Q: The target is the ABM domain-containing protein, a bacterial protein whose sequence here may be one domain of it. The binder is an 84-residue minibinder. How does the starting design sit on the target?
Target sequence: MEITNSGTILFRNTMRITDGRLDGFRHAIARAVAFAQENGPQLMVEVFVDEERMLAYSFQLYRDSDSIRTHWRLSDPYIREVMEHCTVQHFEVFGHPDADIVAALKTPDGGSFPFSVSPRLAGFNRFEKPGES
Starting binder sequence: MITLNIIEDEKIKKGVARFVVNDVEIEGDIAIGYAFVFFYEKGEMYGRYTIEIEVDYDEDEEELRESIIREVRRKIKEIVLEEQ

Modelled complex:
């Protein structure tokens, strides 16, 4: 019988790659993903690219809100490098992030930056959880 | 640890900077924490920064809050000048 996976939070980050910056973007993403794989708290990081539209989609699965804060502190240089080659067009959060995470990412008053939070309805994953205890 | 949950939006030449400081740790006479800073223009986010901040501790929470906000604004100005 599966135990509920009640604390995980999924991010979808849609990035617009700056014209002429595709190769730089690929390099920066590769370095950021490698760093996250070695040192980061994420349970999953997947980055996909649509070169025709110059869009990229990053999916990141976190164990909890503390993991998100850790990523933001730990990966700052790599995030800065990625941002040299793109802008963020859209943030989507799925799950139950702490209020401070939502407040940090929420669209500034009077702005139009697309941001949303969608609570969990149902789901599972087959990832092992060896560090769960 | 002191929870402040500071959220401010700052008009700048290129759009808006939002910064967030949630908690600070007190170490002797100083308060240390992190500010998460996001830069927006025309509906897109063009920059993200995590900044370590350090200010003199003040038992008056409103004074501490104001000191933190001033320090973050100072660092945001440095980022803006350096990038542009």
């Amino acid at each position: 019988m599966e135990i509920t996976n009640s604390g995980t939070i999924l991010f979808r980050n849609t990035m617009r790659i700056t014209d002429g910056r595709l190769d730089g973007f690929r390099h920066a993403i590769a370095r950021a993903v490698a760093f996250a794989q070695e040192n980061g708290p994420q349970l999953m990081v997947e980055v996909f690219v649509d070169e025709e539209r110059m869009l990229a989609y990053s999916f990141q699965l976190y164990r909890d809100s503390d993991s998100i804060r850790t990523h933001w502190r730990l990966s700052d240089p790599y995030i800065r490098e990625v941002m040299e080659h793109c802008t963020v067009q859209h943030f989507e959060v799925f799950g139950h992030p702490d209020a401070d995470i939502v407040a940090a990412l929420k669209t500034p008053d009077g702005g139009s930056f697309p941001f949303s939070v969608s609570p969990r309805l149902a789901g599972f994953n087959r990832f092992e959880k060896p560090g769960e205890s | 640890m002191i929870t402040l949950n500071i959220i401010e939006d700052e008009k700048i030449k290129k759009g808006v900077a939002r910064f967030v400081v949630n908690d600070v740790e007190i170490e002797g006479d100083i308060a240390i924490g992190y500010a998460f800073v996001f830069f927006y223009e025309k509906g897109e986010m063009y920059g993200r920064y995590t900044i370590e901040i350090e200010v003199d501790y003040d038992e008056d929470e409103e004074e501490l809050r104001e000191s933190i906000i001033r320090e973050v604004r100072r660092k945001i100005k440095e980022i803006v000048l350096e990038e542009q």

A: It lays a face of β-strands against the target. Binder F36 and F38 rest on target W72, and binder Y40 reaches target P108 and F113. Binder R18 hydrogen-bonds to the target backbone at A103 and K106. On strand 5, binder E44 forms a salt bridge with target R16, M45 pairs backbone to backbone with target V88, and T50 lies against target W72, R73 and D76. The structures and binding outcomes discussed here are all computed; plausible as they may be, none has been measured.

Q: The first step makes two substitutions, V to Y at position 16 and Y to Q at position 49. V16 touches target P108, and Y49 lies over target R80. What happens?

A: The double variant is far less likely to bind, by the model, so the parent stays as it is. Y16 still meets P108 and Q49 still meets R80. T50 loses its contact with target R73, while R48 gains a hydrogen bond to target S75. These modest shifts don't explain so large a drop, and the pair can't be split to assign blame.

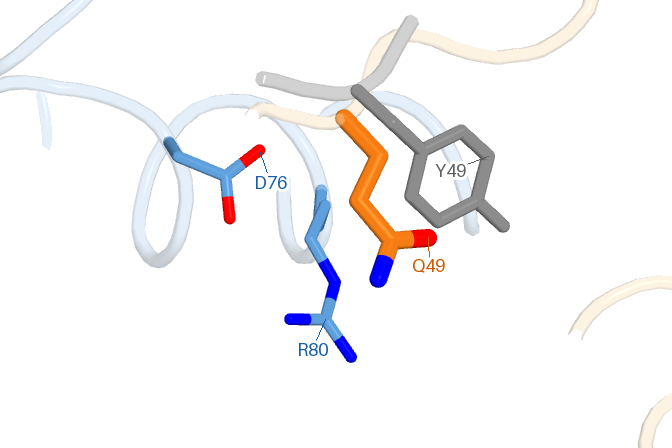
Close-up of Y to Q at position 49, with the old side chain gray, the new one orange, and target residues D76 and R80 blue. Here and below, any dashes link polar atoms that lie close in one sampled model; the description keeps to bonds found in a majority of the models.

Q: Next, position 49 alone goes from Y to R. Doesn't that put a positive charge beside target R80?

A: It does, yet the variant is about as likely to bind as the parent, by the model, and isn't carried forward. R49 keeps the contact with R80 despite the like charges. Arginine's long side chain may make up for the lost aromatic ring, which would offset the repulsion.

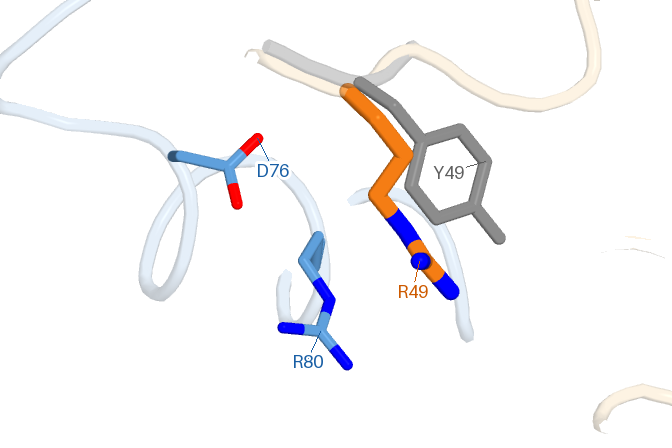
Close-up of Y to R at position 49, with target residues D76 and R80.

Q: This step pairs R to V at position 48 with T to K at position 50. R48 rests on target I79 and F91, and T50 is the threonine beside W72, R73 and D76. How does the pair fare?

A: It underperforms the parent badly in silico, and the parent is kept. V48 holds on to I79 but loses F91. K50 hydrogen-bonds to the backbone of R73, but T50's bond to the backbone of W72 is gone, as are its packing and its own backbone's bond to D76. Binder F38 also loses W72. A long, charged lysine probably suits this spot less well than a small threonine, though V48 may share the blame.

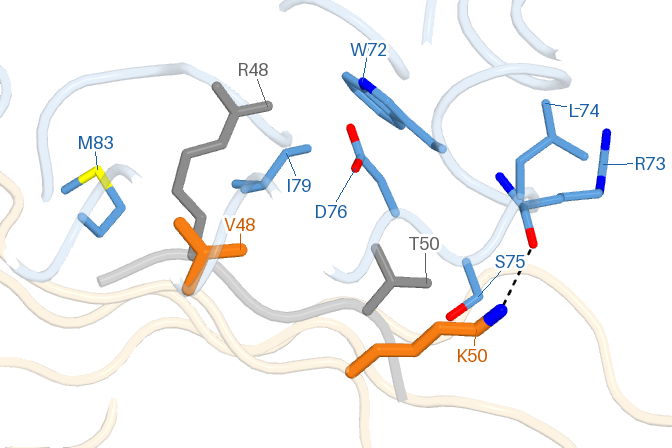
Close-up of R to V at position 48 and T to K at position 50, with target residues W72, R73, L74, S75, D76, I79 and M83.

Q: Now E becomes F at position 44 and Y becomes E at position 49. E44 is the partner of target R16 and also hydrogen-bonds to target T87. What does the model say?

A: The variant is far less likely to bind, so both substitutions are dropped. Neither new side chain has a placement the model is sure of. Phenylalanine can't replace the negative charge that faced R16, a likely part of the loss. E49 could in principle attract R80, but any such benefit doesn't rescue the pair.

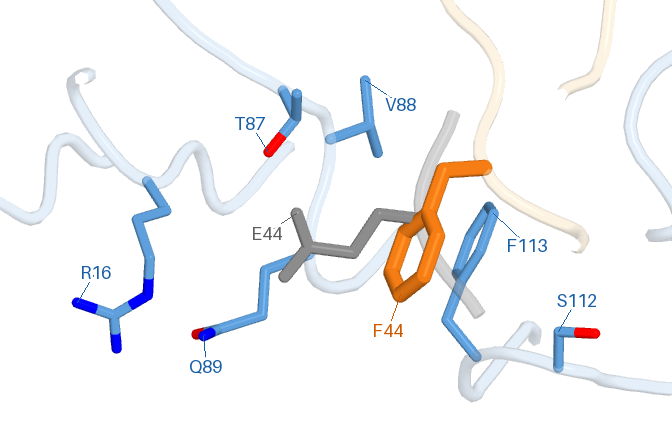
Close-up of E to F at position 44, with target residues R16, T87, V88, Q89, S112 and F113.

Q: The next pair is G to M at position 47, a glycine only just within reach of target M83, and T to R at position 50. Does arginine do any better there than lysine did?

A: The pair is still less likely to bind than the parent, by the model, though the drop is smaller than in the lysine step. The parent stands. M47 adds almost nothing at M83. R50 keeps contact with D76 and bonds to the backbone of R73, but contacts with W72 disappear from both position 50 and F38. Bulk at 50 may again be the problem, but M47 came along too, so that remains a guess.

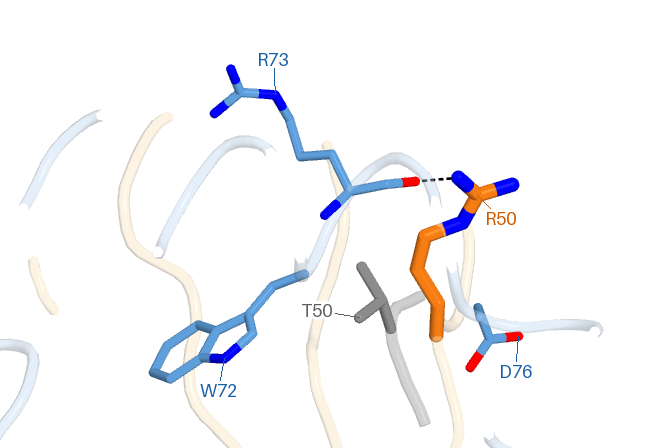
Close-up of T to R at position 50, with target residues W72, R73 and D76.

Q: What about G to A at position 43, in the loop near target Q89, S112, F113 and P114?

A: There is no real change in predicted binding, and the parent keeps its glycine. A43 settles against S112, but one added methyl group is a small gain in surface, which fits the flat result.

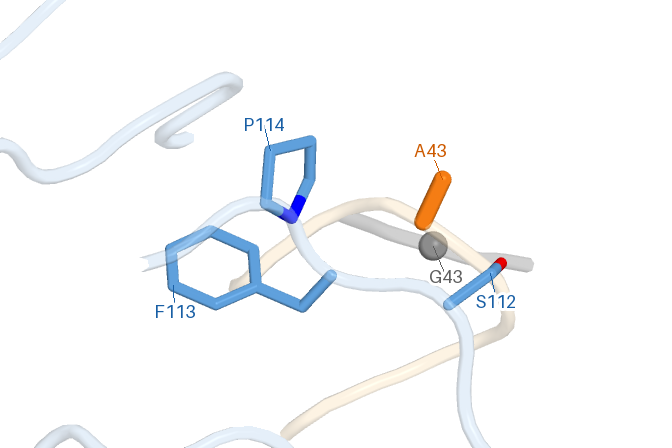
Close-up of G to A at position 43, with target residues S112, F113 and P114.

Q: This step changes R to Y at position 18 and F to M at position 38. R18 bonds to the target backbone, and F38 covers W72, A104 and L105. Can the replacements hold that region?

A: Not in silico, where the pair falls far short of the parent and is set aside. Y18 finds T107, P108 and a hydrogen bond to D109, but the bonds to the backbone of A103 and K106 are lost. M38 keeps only A104. Losing both the aromatic ring and the arginine's bonds plausibly hurts, though their shares can't be separated.

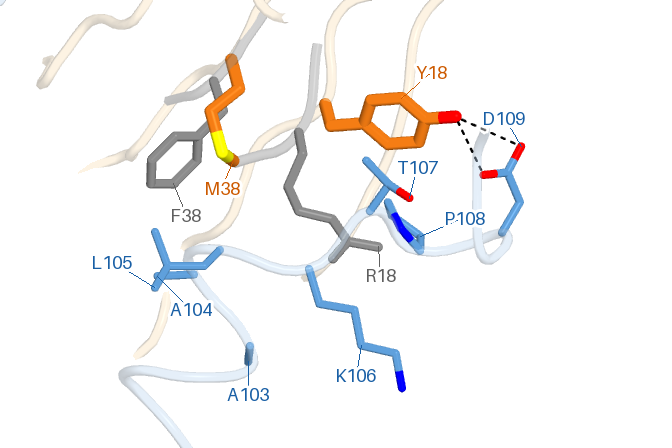
Close-up of R to Y at position 18 and F to M at position 38, with target residues A103, A104, L105, K106, T107, P108 and D109.

Q: Then come M to I at position 45 and R to Q at position 48, neighbors of target V88, F91, F113 and I79. What is the result?

A: The double variant is more likely to bind, by the model, and becomes the new parent. I45 keeps the backbone pairing with V88 and the contact with F91, while Q48 keeps I79. Y40 gains a side-chain hydrogen bond to the backbone of K106. The direct contacts at 45 and 48 actually thin out, so they don't account for the gain, and neither substitution can claim it alone.

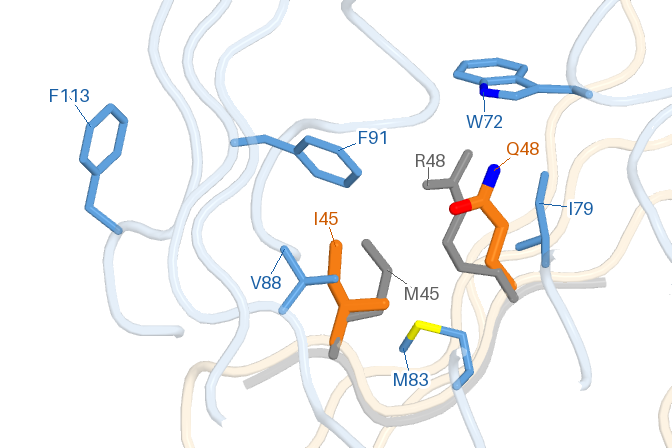
Close-up of M to I at position 45 and R to Q at position 48, with target residues W72, I79, M83, V88, F91 and F113.

Q: On that parent, K becomes S at position 13, a loop residue away from the target, and F becomes M at position 36, which lies over R69, W72 and R73. How does it do?

A: It is far less likely to bind, by the model, and the parent holds. M36 keeps W72 but loses both arginines, and Y40's bonds to the backbone of L105 and K106 vanish. S13, like K13, has no lasting contact with the target. The lost aromatic ring at 36 is the likelier cause, though the pairing leaves some doubt.

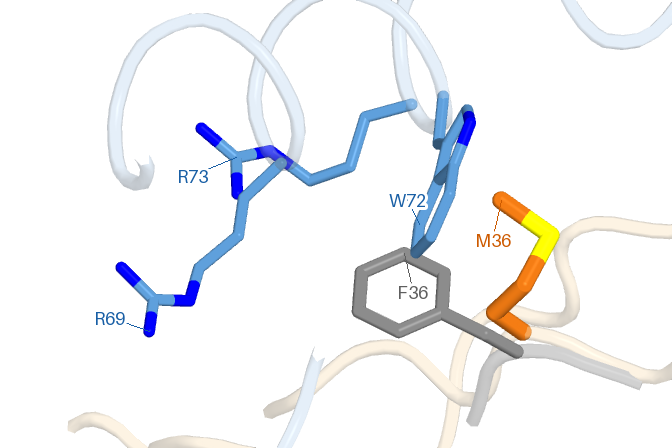
Close-up of F to M at position 36, with target residues R69, W72 and R73.

Q: Position 44 now changes by itself, from E to R. What does reversing the charge do?

A: It makes binding far less likely, by the model, so E44 remains. The salt bridge with R16 and the hydrogen bond to T87 are gone, and R44 has no reliable placement. Two positive charges would repel here, a reasonable explanation for the drop.

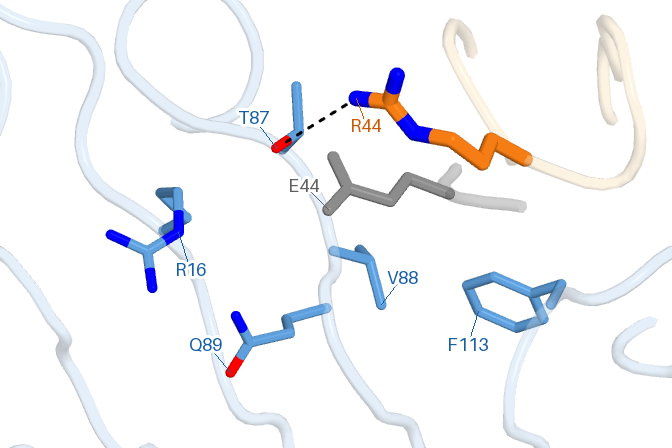
Close-up of E to R at position 44, with target residues R16, T87, V88, Q89 and F113.

Q: Two neighbors on strand 4 change next, F to Y at position 38 and Y to D at position 40. Does the site accept more polarity?

A: The variant underperforms by a wide margin in silico and is discarded. Neither new side chain is placed with confidence, so the contacts of F38 with W72, A104 and L105, and of Y40 with P108, can't be counted on. Aspartate is small and charged, a poor replacement for an aromatic ring against proline, but the effect of Y38 can't be separated from it.

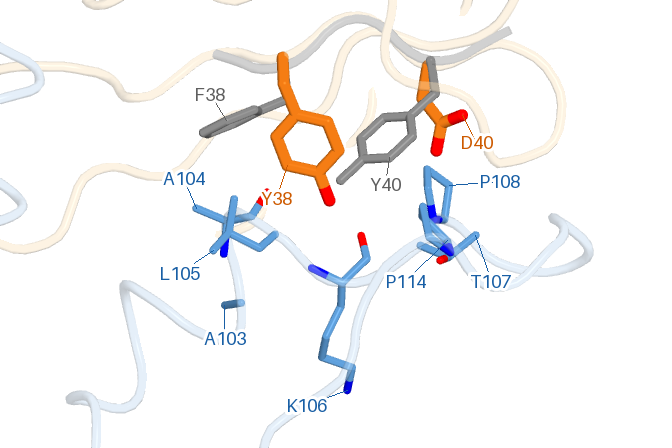
Close-up of F to Y at position 38 and Y to D at position 40, the variant laid onto the earlier design's pose, with target residues A103, A104, L105, K106, T107, P108 and P114.

Q: And F to Y at position 36, which keeps the ring and adds a hydroxyl?

A: Predicted binding is essentially level with the parent, which stays unchanged. Y36 still covers R69 and W72, and it exchanges its packing on R73 for a hydrogen bond to that residue. Keeping the aromatic ring probably preserves most of what matters.

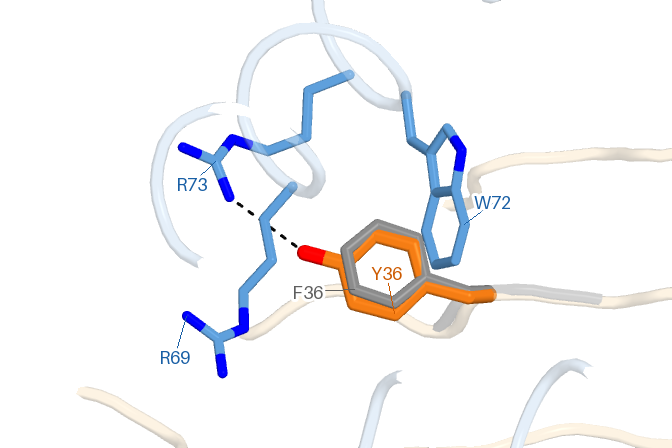
Close-up of F to Y at position 36, with target residues R69, W72 and R73.

Q: Position 18 is tested alone this time, R to F. Could a greasy ring serve beside A104?

A: By the model, this variant is far less likely to bind, and R18 is retained. Phenylalanine's side chain can't form the hydrogen bonds that R18 makes to the backbone of A103 and K106, which probably explains much of the loss. F18 itself has no dependable placement.

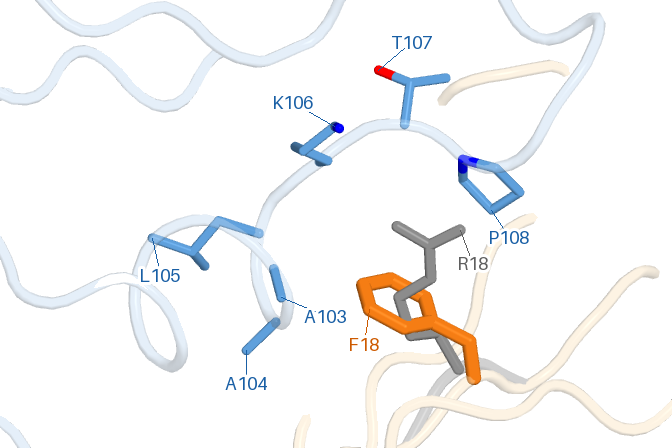
Close-up of R to F at position 18, the variant laid onto the earlier design's pose, with target residues A103, A104, L105, K106, T107 and P108.

Q: The next step combines N to H at position 22, a loop residue touching target D100, with Y to R at position 49. What comes of it?

A: The pair outperforms the parent in silico and replaces it. H22 keeps D100 and adds R69, while R49 stays against R80. The backbone of T50 loses its hydrogen bond to R80. Since Y to R at 49 was neutral on the starting design, histidine's wider reach may be the helpful part, but the background has changed and H22 isn't tested alone.

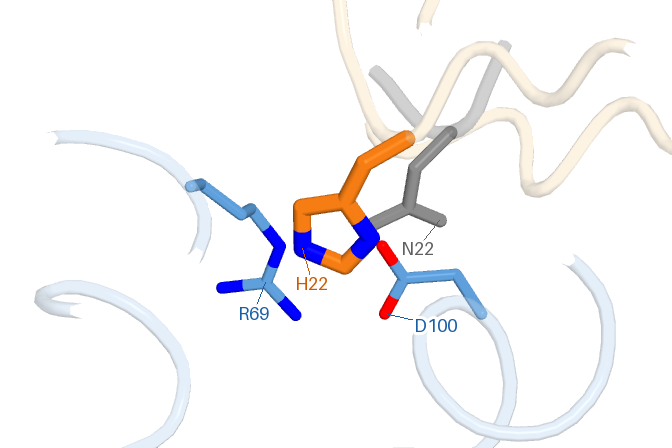
Close-up of N to H at position 22, with target residues R69 and D100.

Q: R to K at position 65 is on helix 1, away from the interface. Does it register?

A: It leaves predicted binding about where it was, and the parent keeps R65. Neither side chain has a lasting contact with the target, and the positive charge is preserved, so a flat result is unsurprising.

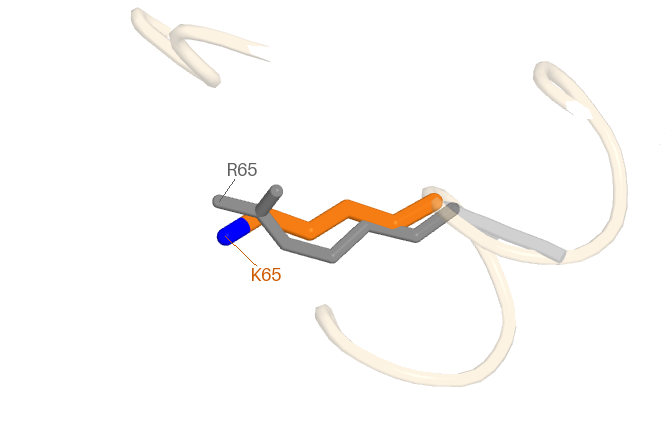
Close-up of R to K at position 65, where no target residue is close enough to be drawn.

Q: Isoleucine at position 45 is now trimmed to valine. Does the smaller side chain cost anything?

A: Nothing noticeable: the variant is about as likely to bind, by the model, and I45 stays in the parent. V45 keeps the backbone pairing with V88 and the contact with F91, but its packing on V88 and F113 drops away. The two side chains are similar in shape and greasiness, which may be why the model tolerates the exchange.

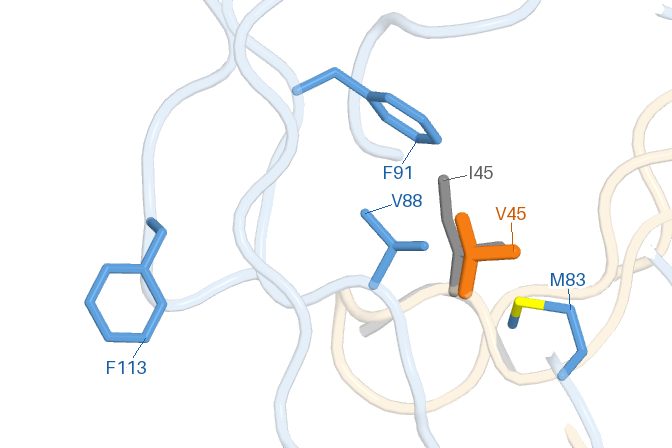
Close-up of I to V at position 45, with target residues M83, V88, F91 and F113.

Q: Position 40 changes alone here, Y to H. Tyrosine bonds to the backbone of A104, L105 and K106 and rests on P108 and F113. What does histidine do?

A: It is more likely to bind, by the model, and this substitution is carried forward. H40 keeps P108 and F113 but loses all three hydrogen bonds. The contact list would suggest a loss, so it doesn't explain the gain. What survives is a smaller aromatic ring against the same two residues.

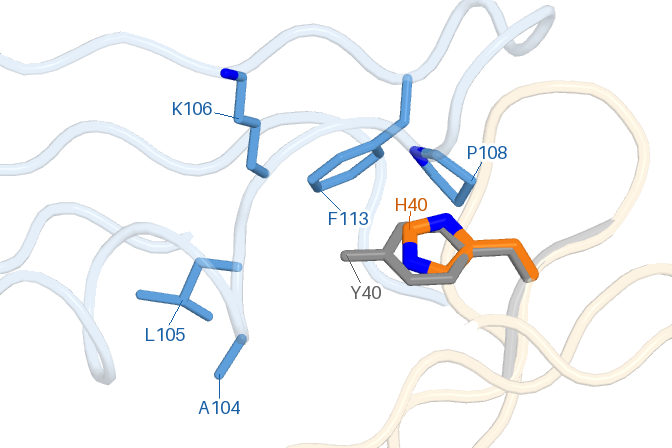
Close-up of Y to H at position 40, with target residues A104, L105, K106, P108 and F113.

Q: Which design is best overall?

A: It is this last parent, which carries H22, H40, I45, Q48 and R49. By the model it is far more likely to bind than the starting design, and its interface is predicted with confidence.
Final binder sequence: MITLNIIEDEKIKKGVARFVVHDVEIEGDIAIGYAFVFFHEKGEIYGQRTIEIEVDYDEDEEELRESIIREVRRKIKEIVLEEQ

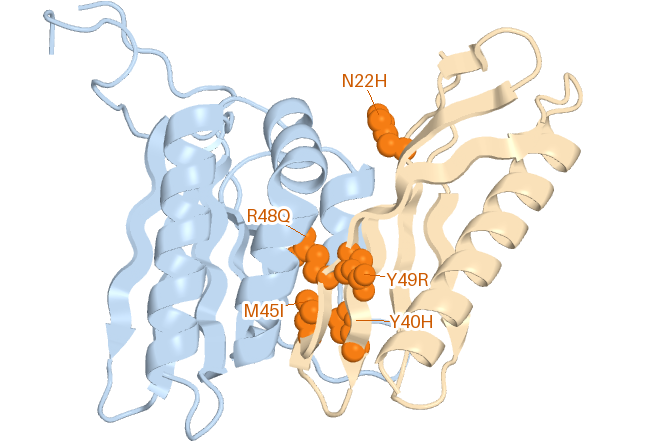
The whole final complex, with the target pale blue, the binder pale orange, and the side chains that differ from the start shown as orange spheres.

Q: What does this target want from a binder?

A: The predictions favor an acid at position 44 to face R16, since both F and R there do badly, R on its own. They favor arginine at 18, where its side chain can bond to the target backbone; F alone fails badly, and Y fails in a pair. Position 36 wants an aromatic ring over W72 and its neighboring arginines: F and Y are equivalent, while M fails alongside a second change.

Phenylalanine at 38 and threonine at 50 also look worth keeping, though their replacements were only tried in pairs. At 40, histidine is favored over tyrosine against P108 and F113, while aspartate appears only in a failed pair. Position 45 accepts I or V. The gains with I45 and Q48, and with H22 and R49, belong to the pairs.

Positions 43 and 65 tolerate the small changes tried, and 49 tolerates arginine. The main things to avoid are a positive charge facing R16, the loss of R18's bonds to the backbone, and long charged side chains at 50, the last with less certainty. A longer contact list alone is no guarantee: histidine at 40 makes fewer contacts than tyrosine and is still predicted to do better.